# Editing a nanobody against an ArsR family regulator

An arginine projects from a helix of the target, a bacterial ArsR family transcriptional regulator, with a second arginine beside it and a pair of leucines one turn along. A nanobody is modelled against this partly charged, partly greasy patch. All structures and outcomes here are computed, with each change judged by a model's assessment of the interface, and nothing is measured.

Target sequence: MRPLTDEQLINPILNCNSKIDILRVLVRAEEPLTGRRIALLGGISGRSCQLSLQALTEAGILIRKVVGRAHTYTLNRDHRLVREVVIPLFQTEDALVS

Starting nanobody: QVKLQESGGGLVQPGESLTLSCAVSVRDGSIEIMGWYRQAPGKQREMVASINENGTTEYLDSVKGRFTVSRDNTKNTVKLQMNSLKPEDTAIYYCNAAILEGLRLYDYWGQGTQVTVSS

Modelled complex:
């Protein structure tokens, strides 16, 4: 039996409420959002949101763009985890509560 | 559909106060954020204050301490109390609502109300 690695691919992107809330907001969004707007939509403190946005961007899950003086964020839909895990996860959650 | 009705703008002297109000009429969906943006002559529209359904707020740095946003979820109204007004606060102020309709989040805008602070 081969031991698993110390890090699972899902843990870094779903290991706290702030990351989960950010991803839920961005699955629903029709347009890129600033970090301030994401924090407000997700009910996340500004600092927790900033740290989580940085981590998710570094992991390749989000795309950050500079528009004027603002940073905007979208899901990286070319990333396999986004397409096959993140988006279906929250679509399933929404279906279960309807 | 969604309608935003703004009120409360006007002409005031520096140091005076104004209260802006906006009533949001929505048939289907939940109002996630209500807030205020402004646009001064020759400048881009900027967020002034926003408030989520739980009462968490965000403010433009230059208005912190002077402006207070509040919302009444029973009446779907948002208010902006503007104290210690300065000439640089002169702008058209727009009500904004972010509304979740099904699985999609949409932004809606009012027609704007003029606020003028005499120099």
């Amino acid at each position: 039996m081969r031991p698993l690695t110390d890090e699972q691919l899902i843990n870094p992107i779903l290991n706290c409420n702030s990351k989960i809330d950010i991803l839920r907001v961005l699955v629903r969004a029709e347009e890129p959002l600033t970090g301030r707007r994401i924090a407000l939509l997700g009910g996340i403190s500004g600092r927790s949101c900033q740290l989580s946005l940085q981590a998710l961007t570094e992991a390749g899950i989000l795309i950050r763009k500079v528009v004027g003086r603002a940073h905007t964020y979208t899901l990286n839909r070319d990333h396999r985890l986004v397409r096959e895990v993140v988006i279906p996860l929250f679509q399933t959650e929404d279906a279960l509560v309807s | 559909q969604v309608k935003l009705q703004e009120s409360g703008g006007g002409l005031v002297q520096p140091g005076e106060s104004l209260t802006l109000s906006c009533a949001v009429s929505v048939r289907d969906g939940s109002i996630e954020i209500m807030g205020w943006y402004r646009q001064a002559p020759g400048k881009q529209r900027e967020m002034v204050a926003s408030i989520n359904e739980n009462g968490t707020t965000e403010y433009l740095d230059s208005v912190k301490g002077r402006f207070t946003v509040s919302r009444d979820n029973t009446k779907n109204t948002v208010k902006l109390q503007m104290n210690s007004l300065k000439p640089e606060d002169t702008a058209i102020y727009y009500c904004n609502a972010a509304i979740l309709e099904g699985l999609r989040l949409y932004d809606y805008w009012g027609q704007g109300t003029q606020v003028t602070v005499s120099s």

Numbering is sequential along each chain and follows no antibody scheme. Every edit is to the nanobody, and each design is compared with the parent sequence, meaning the best one so far.

## Design 1: S50G and L103F

Problem: Claim: this variant is predicted to bind better than the parent sequence. Agree or disagree?

Solution: Disagree; it is predicted to bind worse. In the parent, CDR2's Ser50 grazes target Arg37 and Leu40, while CDR3's Leu103 rests against target Asp94. The edits remove one side chain and enlarge the other, but no reliable pose emerges to show why the pair falls short.

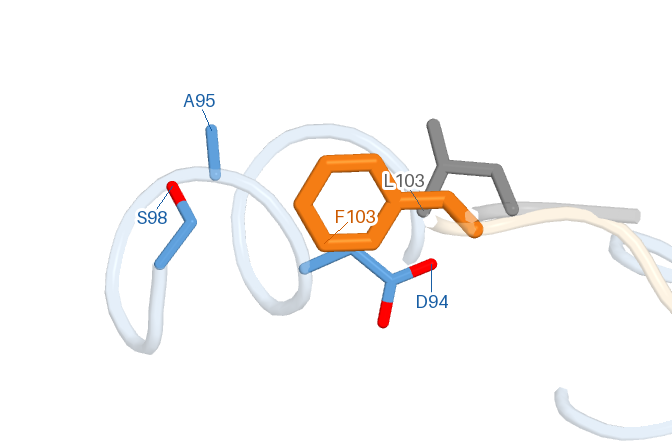
L103F near target Asp94, Ala95 and Ser98, with the old side chain gray, the new one orange and target residues blue. The close-ups each come from a single predicted structure, whose polar contacts are dashed; a bond that most other predictions lack is treated as absent in the text.

## Design 2: S50G and Y106F

Problem: Should this pair be avoided?

Solution: No, it boosts predicted binding, and both edits are carried forward. CDR3's Tyr106 has no lasting contact, whereas phenylalanine, lacking the hydroxyl, lies against target Glu30. Gly50 only brushes target Leu40. The fit also shifts: nanobody Met47 reaches target Arg36, and Glu58 takes over from Asn52 and Thr56 in packing against Leu40. Nanobody Ile33 leaves target Arg37. Neither edit can claim the gain alone.

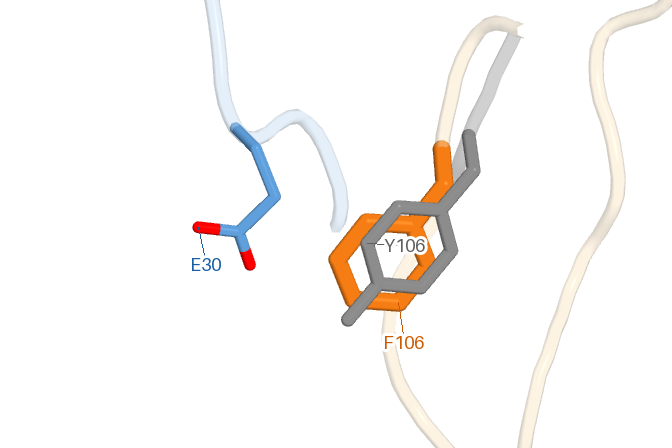
Y106F beside target Glu30.

## Design 3: I33N and N52T

Problem: Where does this variant stand relative to the parent sequence?

Solution: Far behind in predicted binding. CDR1's Ile33 covers target Leu40 and Leu41, and CDR2's Asn52 hydrogen-bonds to the Leu40 backbone. The variant has no dependable pose, but a polar asparagine plausibly suits the leucines poorly, and threonine may not reach the backbone.

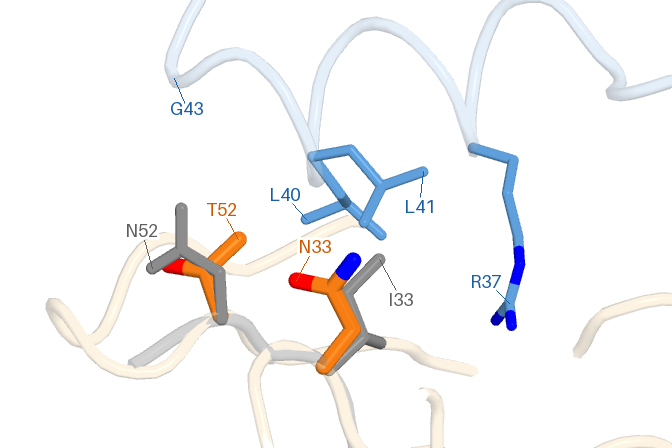
I33N and N52T laid onto the parent's pose, near target Arg37, Leu40, Leu41 and Gly43.

## Design 4: R104I and D107S

Problem: Claim: these edits improve predicted binding. Agree or disagree?

Solution: Disagree; predicted binding is much worse. The parent's CDR3 makes salt bridges from Arg104 to target Glu30 and from Asp107 to target Arg37. Both charges disappear here, which probably explains why the model cannot settle on a pose.

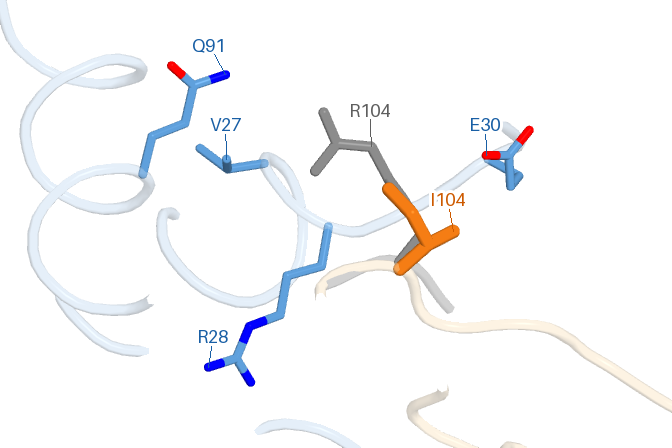
R104I among target Val27, Arg28, Glu30 and Gln91.

## Design 5: G50R and N96S

Problem: Should these edits be avoided?

Solution: Yes, predicted binding drops sharply. Gly50 sits at the edge of target Leu40, and CDR3's Asn96 hydrogen-bonds to target Arg37. No trustworthy pose results. Arginine may crowd the site and repel target Arg36 and Arg37, while serine may be too short for the hydrogen bond.

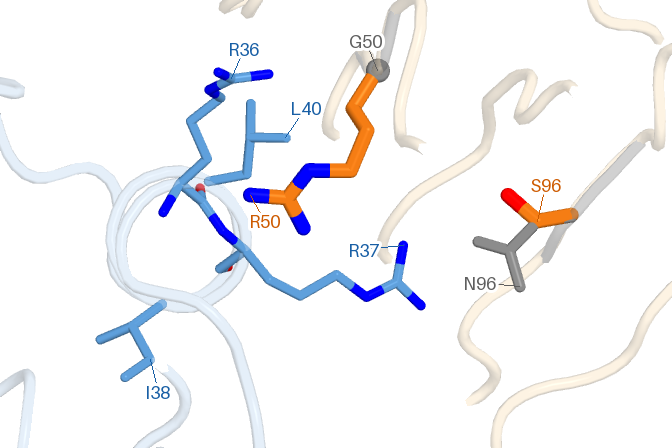
G50R and N96S laid onto the parent's pose, near target Arg36, Arg37, Ile38 and Leu40.

## Design 6: N52K and D107Q

Problem: How does this variant compare with the parent sequence?

Solution: It is predicted to trail by a wide margin. The edits replace Asn52, which bonds to the backbone of target Leu40, and neutralize Asp107, the partner of target Arg37. The pose is uncertain, but adding positive charge and removing negative charge probably suits this arginine-bearing helix badly.

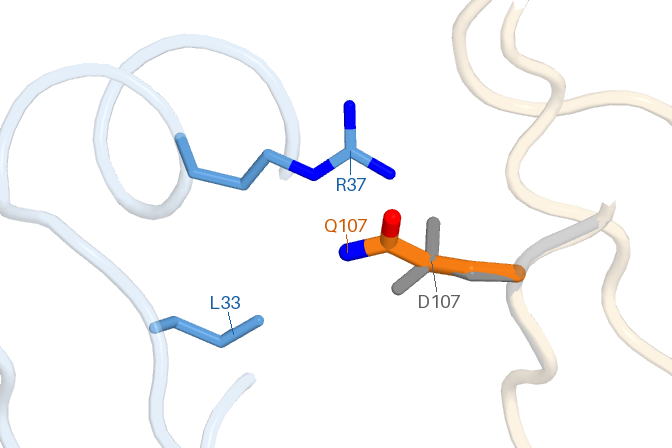
D107Q laid onto the parent's pose, beside target Leu33 and Arg37.

## Design 7: I33L and R104Q

Problem: Claim: this variant is the better predicted binder. Agree or disagree?

Solution: Disagree; it is expected to bind worse. Leucine keeps the greasy character that Ile33 offers target Leu40 and Leu41, though its shape differs. Glutamine cannot reproduce Arg104's salt bridge with target Glu30. Either could matter, and there is no reliable pose to inspect.

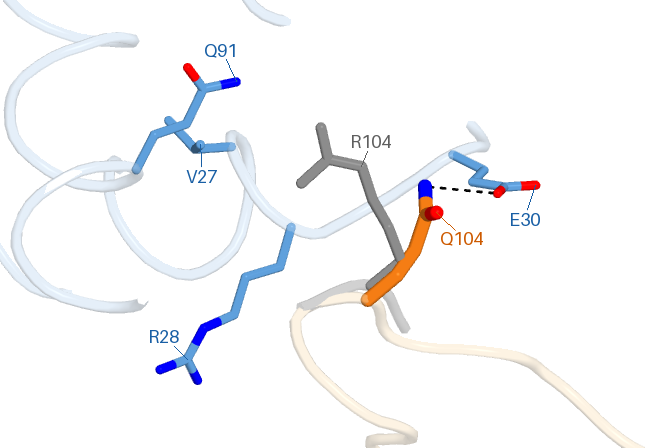
R104Q among target Val27, Arg28, Glu30 and Gln91.

## Design 8: E32D and L103V

Problem: Should this pair be avoided?

Solution: Yes, predicted binding falls steeply. CDR1's Glu32 only skims target Leu41, and Leu103 leans on target Asp94. Both side chains become shorter, so valine may lose its reach, but the variant cannot be placed with confidence and the cause stays open.

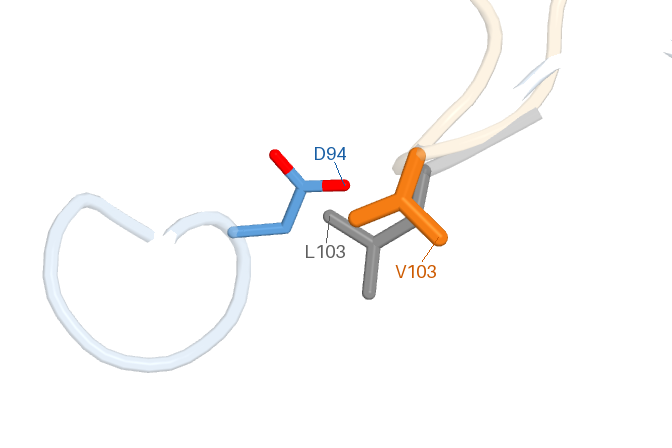
L103V beside target Asp94.

## Design 9: E58D and E101Q

Problem: Where does this variant stand against the parent sequence?

Solution: Far ahead in predicted binding, so both edits are kept. CDR2's Glu58 lies against target Leu40. The shorter aspartate keeps that contact and adds packing and a salt bridge with target Arg36. Framework Met47 gains a backbone hydrogen bond with Arg36 and packing on target Arg37, although Asn96 loses its bond to Arg37. CDR3 position 101 makes no lasting contact before or after. The new salt bridge is a likely contributor, but removing Glu101's charge may also help.

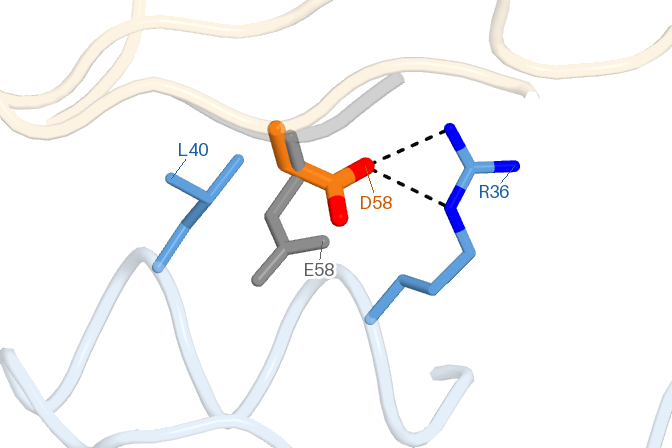
E58D beside target Arg36 and Leu40.

## Design 10: I33T and N52V

Problem: Claim: these edits strengthen predicted binding. Agree or disagree?

Solution: Disagree; they are predicted to weaken it greatly, and no firm pose is found. Threonine offers target Leu40 and Leu41 less hydrophobic surface than Ile33 does. Valine's side chain cannot make Asn52's hydrogen bond to the Leu40 backbone. As in design 3, either loss could be responsible.

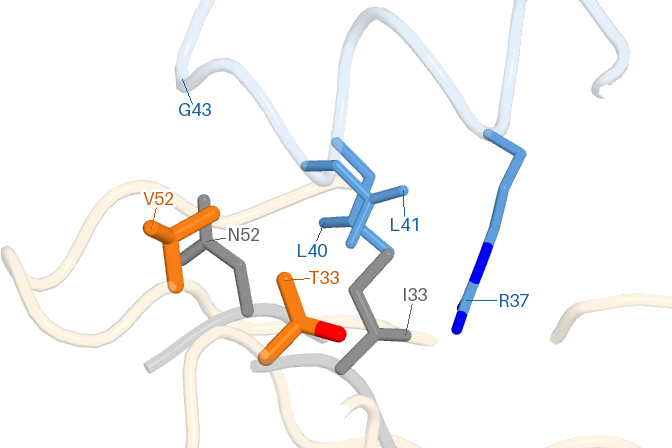
I33T and N52V near target Arg37, Leu40, Leu41 and Gly43.

## Design 11: G50D and F106L

Problem: Should these edits be avoided?

Solution: Yes, predicted binding drops a long way. Where Gly50 hardly meets the target, aspartate forms a salt bridge with target Arg37 and presses on Leu40. Leu106 touches target Glu30, as Phe106 does. However, nanobody Met47 loses its hold on both arginines, and nanobody Lys64 comes near the like-charged Arg36. Filling position 50 may disturb the surrounding fit more than the salt bridge repays.

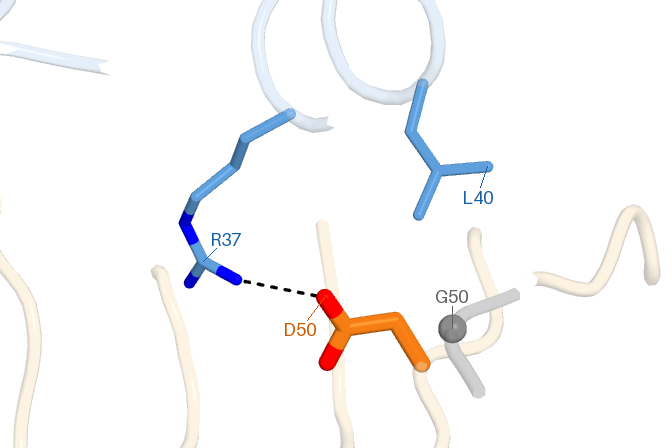
G50D beside target Arg37 and Leu40.

## Design 12: T56M and D107F

Problem: How does this variant rank against the parent sequence?

Solution: Behind it in predicted binding. CDR2's Thr56 grazes target Leu40, whereas methionine reaches target Gly43. Phe107 spreads over target Glu31, Leu33 and Arg37 but gives up Asp107's salt bridge. Met47 also loses its bond with Arg36 and its packing on Arg37. The added packing, and a restored bond from Asn96 to Arg37, apparently do not cover these losses.

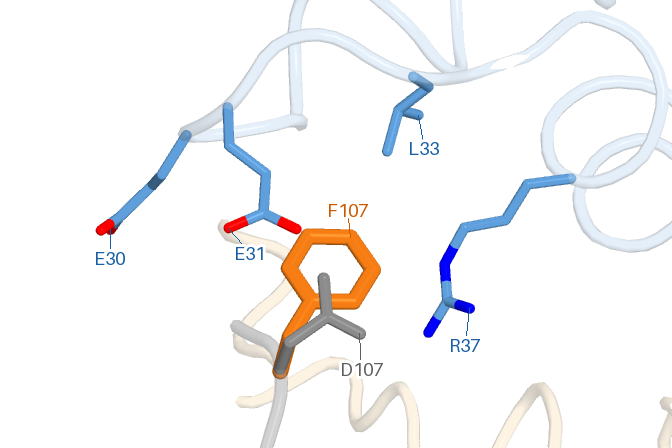
D107F among target Glu30, Glu31, Leu33 and Arg37.

## Design 13: T57D and R104K

Problem: Claim: this variant is expected to outdo the parent sequence. Agree or disagree?

Solution: Disagree; it is predicted to bind worse. CDR2 position 57 just brushes target Leu40 with either side chain, and Lys104 keeps Arg104's packing and salt bridge with target Glu30. Met47 slips off target Arg37, while nanobody Tyr59 and Asn96 gain hydrogen bonds. These contacts do not clearly explain the decline.

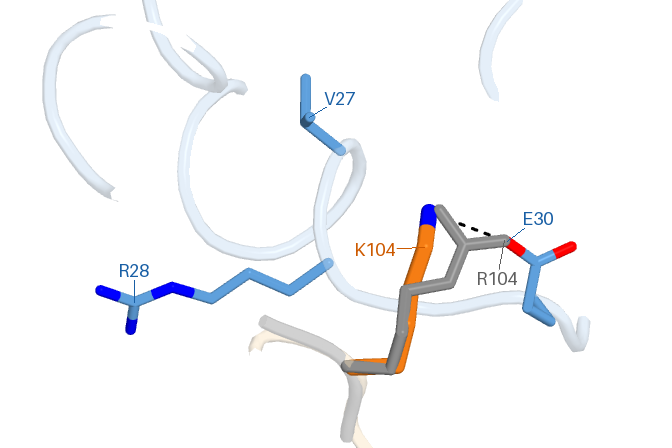
R104K near target Val27, Arg28 and Glu30.

## Design 14: R104Y and D107G

Problem: Should this pair be avoided?

Solution: Yes, predicted binding falls heavily. Tyr104 still lies against target Glu30 but carries no charge, and Gly107 loses touch with target Arg37. Met47 and Asp58 also shed contacts with the target's arginines. As in design 4, losing both CDR3 salt bridges is the likeliest cause.

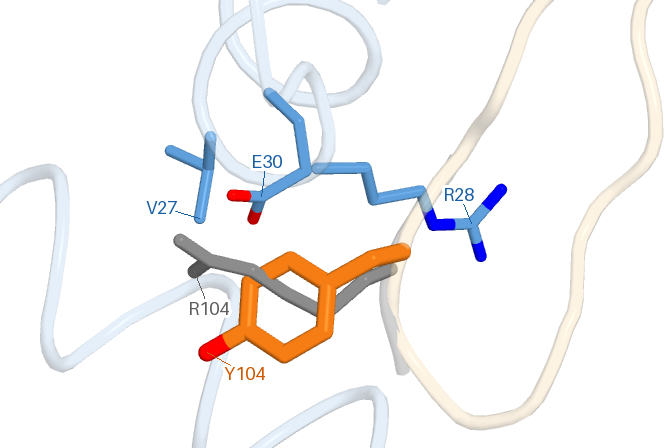
R104Y near target Val27, Arg28 and Glu30.

## Design 15: A98V and L103F

Problem: Where does this variant stand relative to the parent sequence?

Solution: Ahead in predicted binding, and both edits are retained. CDR3's Ala98 scarcely reaches target Arg37 and Leu41, while the larger valine sits against Leu41. Phe103 keeps Leu103's contact with target Asp94 and extends to Ser98, and nanobody Leu105 picks up target Ala29. The extra hydrophobic bulk seems to fill space at the interface. L103F also appears in the unsuccessful design 1, so its value may depend on the edits around it.

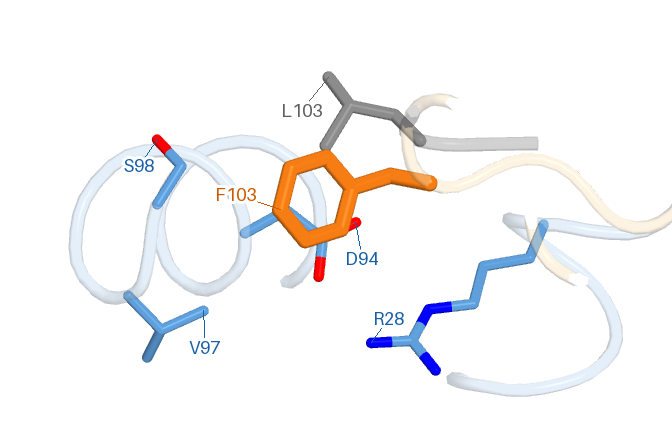
L103F among target Arg28, Asp94, Val97 and Ser98.

## Design 16: Y59W and R104N

Problem: Claim: these edits give a better predicted binder. Agree or disagree?

Solution: Disagree; the variant is predicted to bind far worse. CDR2's Tyr59 only skims target Arg36. Trp59 makes a backbone hydrogen bond with it, but Met47 loses its own bond and packing there. Asn104 trades Arg104's salt bridge with target Glu30 for a hydrogen bond. Both exchanges may contribute.

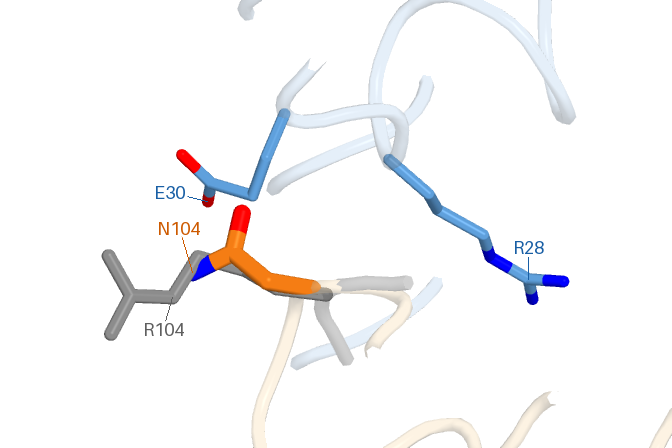
R104N near target Arg28 and Glu30.

## Design 17: Y59R and F103Y

Problem: Should these edits be avoided?

Solution: Yes, predicted binding drops sharply. Tyr103 keeps Phe103's packing on target Asp94 and Ser98 and adds a hydrogen bond to Ser98. Arg59 gains a backbone hydrogen bond with target Arg36, while Met47 again loses its own. Positive charge near Arg36 may be costly, though the contacts do not account for so large a fall.

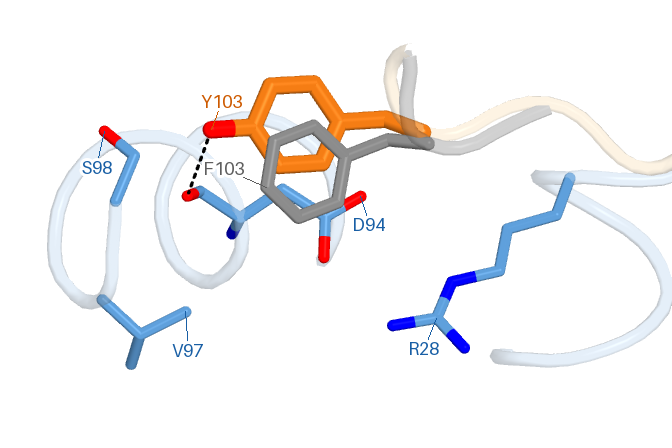
F103Y among target Arg28, Asp94, Val97 and Ser98.

## What does this target want from a binder?

Design 15 is the best overall and is predicted to bind far better than the start, with a confidently modelled interface. It carries S50G, E58D, A98V, E101Q, L103F and Y106F.

Final nanobody: QVKLQESGGGLVQPGESLTLSCAVSVRDGSIEIMGWYRQAPGKQREMVAGINENGTTDYLDSVKGRFTVSRDNTKNTVKLQMNSLKPEDTAIYYCNAVILQGFRLFDYWGQGTQVTVSS

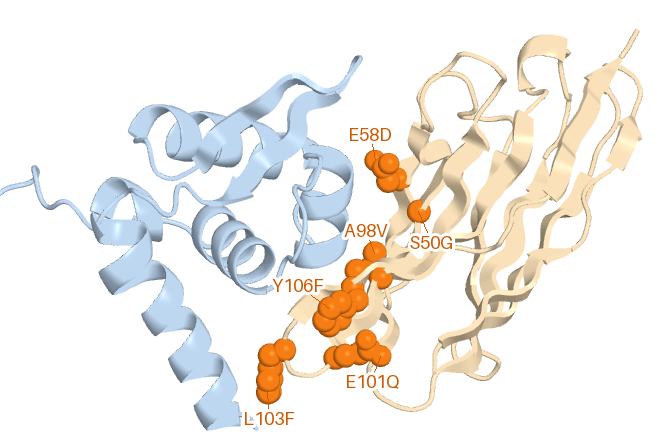
The final complex, with the target pale blue, the nanobody pale orange and side chains that differ from the start as orange spheres.

The predictions favor matched charges: nanobody Asp58 against target Arg36, Asp107 against Arg37, and Arg104 against Glu30. The framework joins in, with Met47 lying on both arginines, Tyr37 hydrogen-bonding to target Arg37 and Glu46 pairing with target Arg69.

They also favor hydrophobic cover for target Leu40 and Leu41, supplied by nanobody Ile33, Val98 and Leu105, with Asn52 bonding to the Leu40 backbone and a small residue at position 50. In CDR3, Leu100 and Leu105 rest on target Arg28, which Leu105 also holds backbone to backbone. Phenylalanines at 103 and 106 cover target Asp94 and Ser98, and Glu30, respectively.

The predictions disfavor removing the charges at 104 and 107, polar residues at 33, replacing Asn52, and added positive charge near the target's arginines. Even designs that gain a salt bridge or hydrogen bond fall behind when Met47's contacts loosen. Because every design changes two positions, these preferences remain inferences.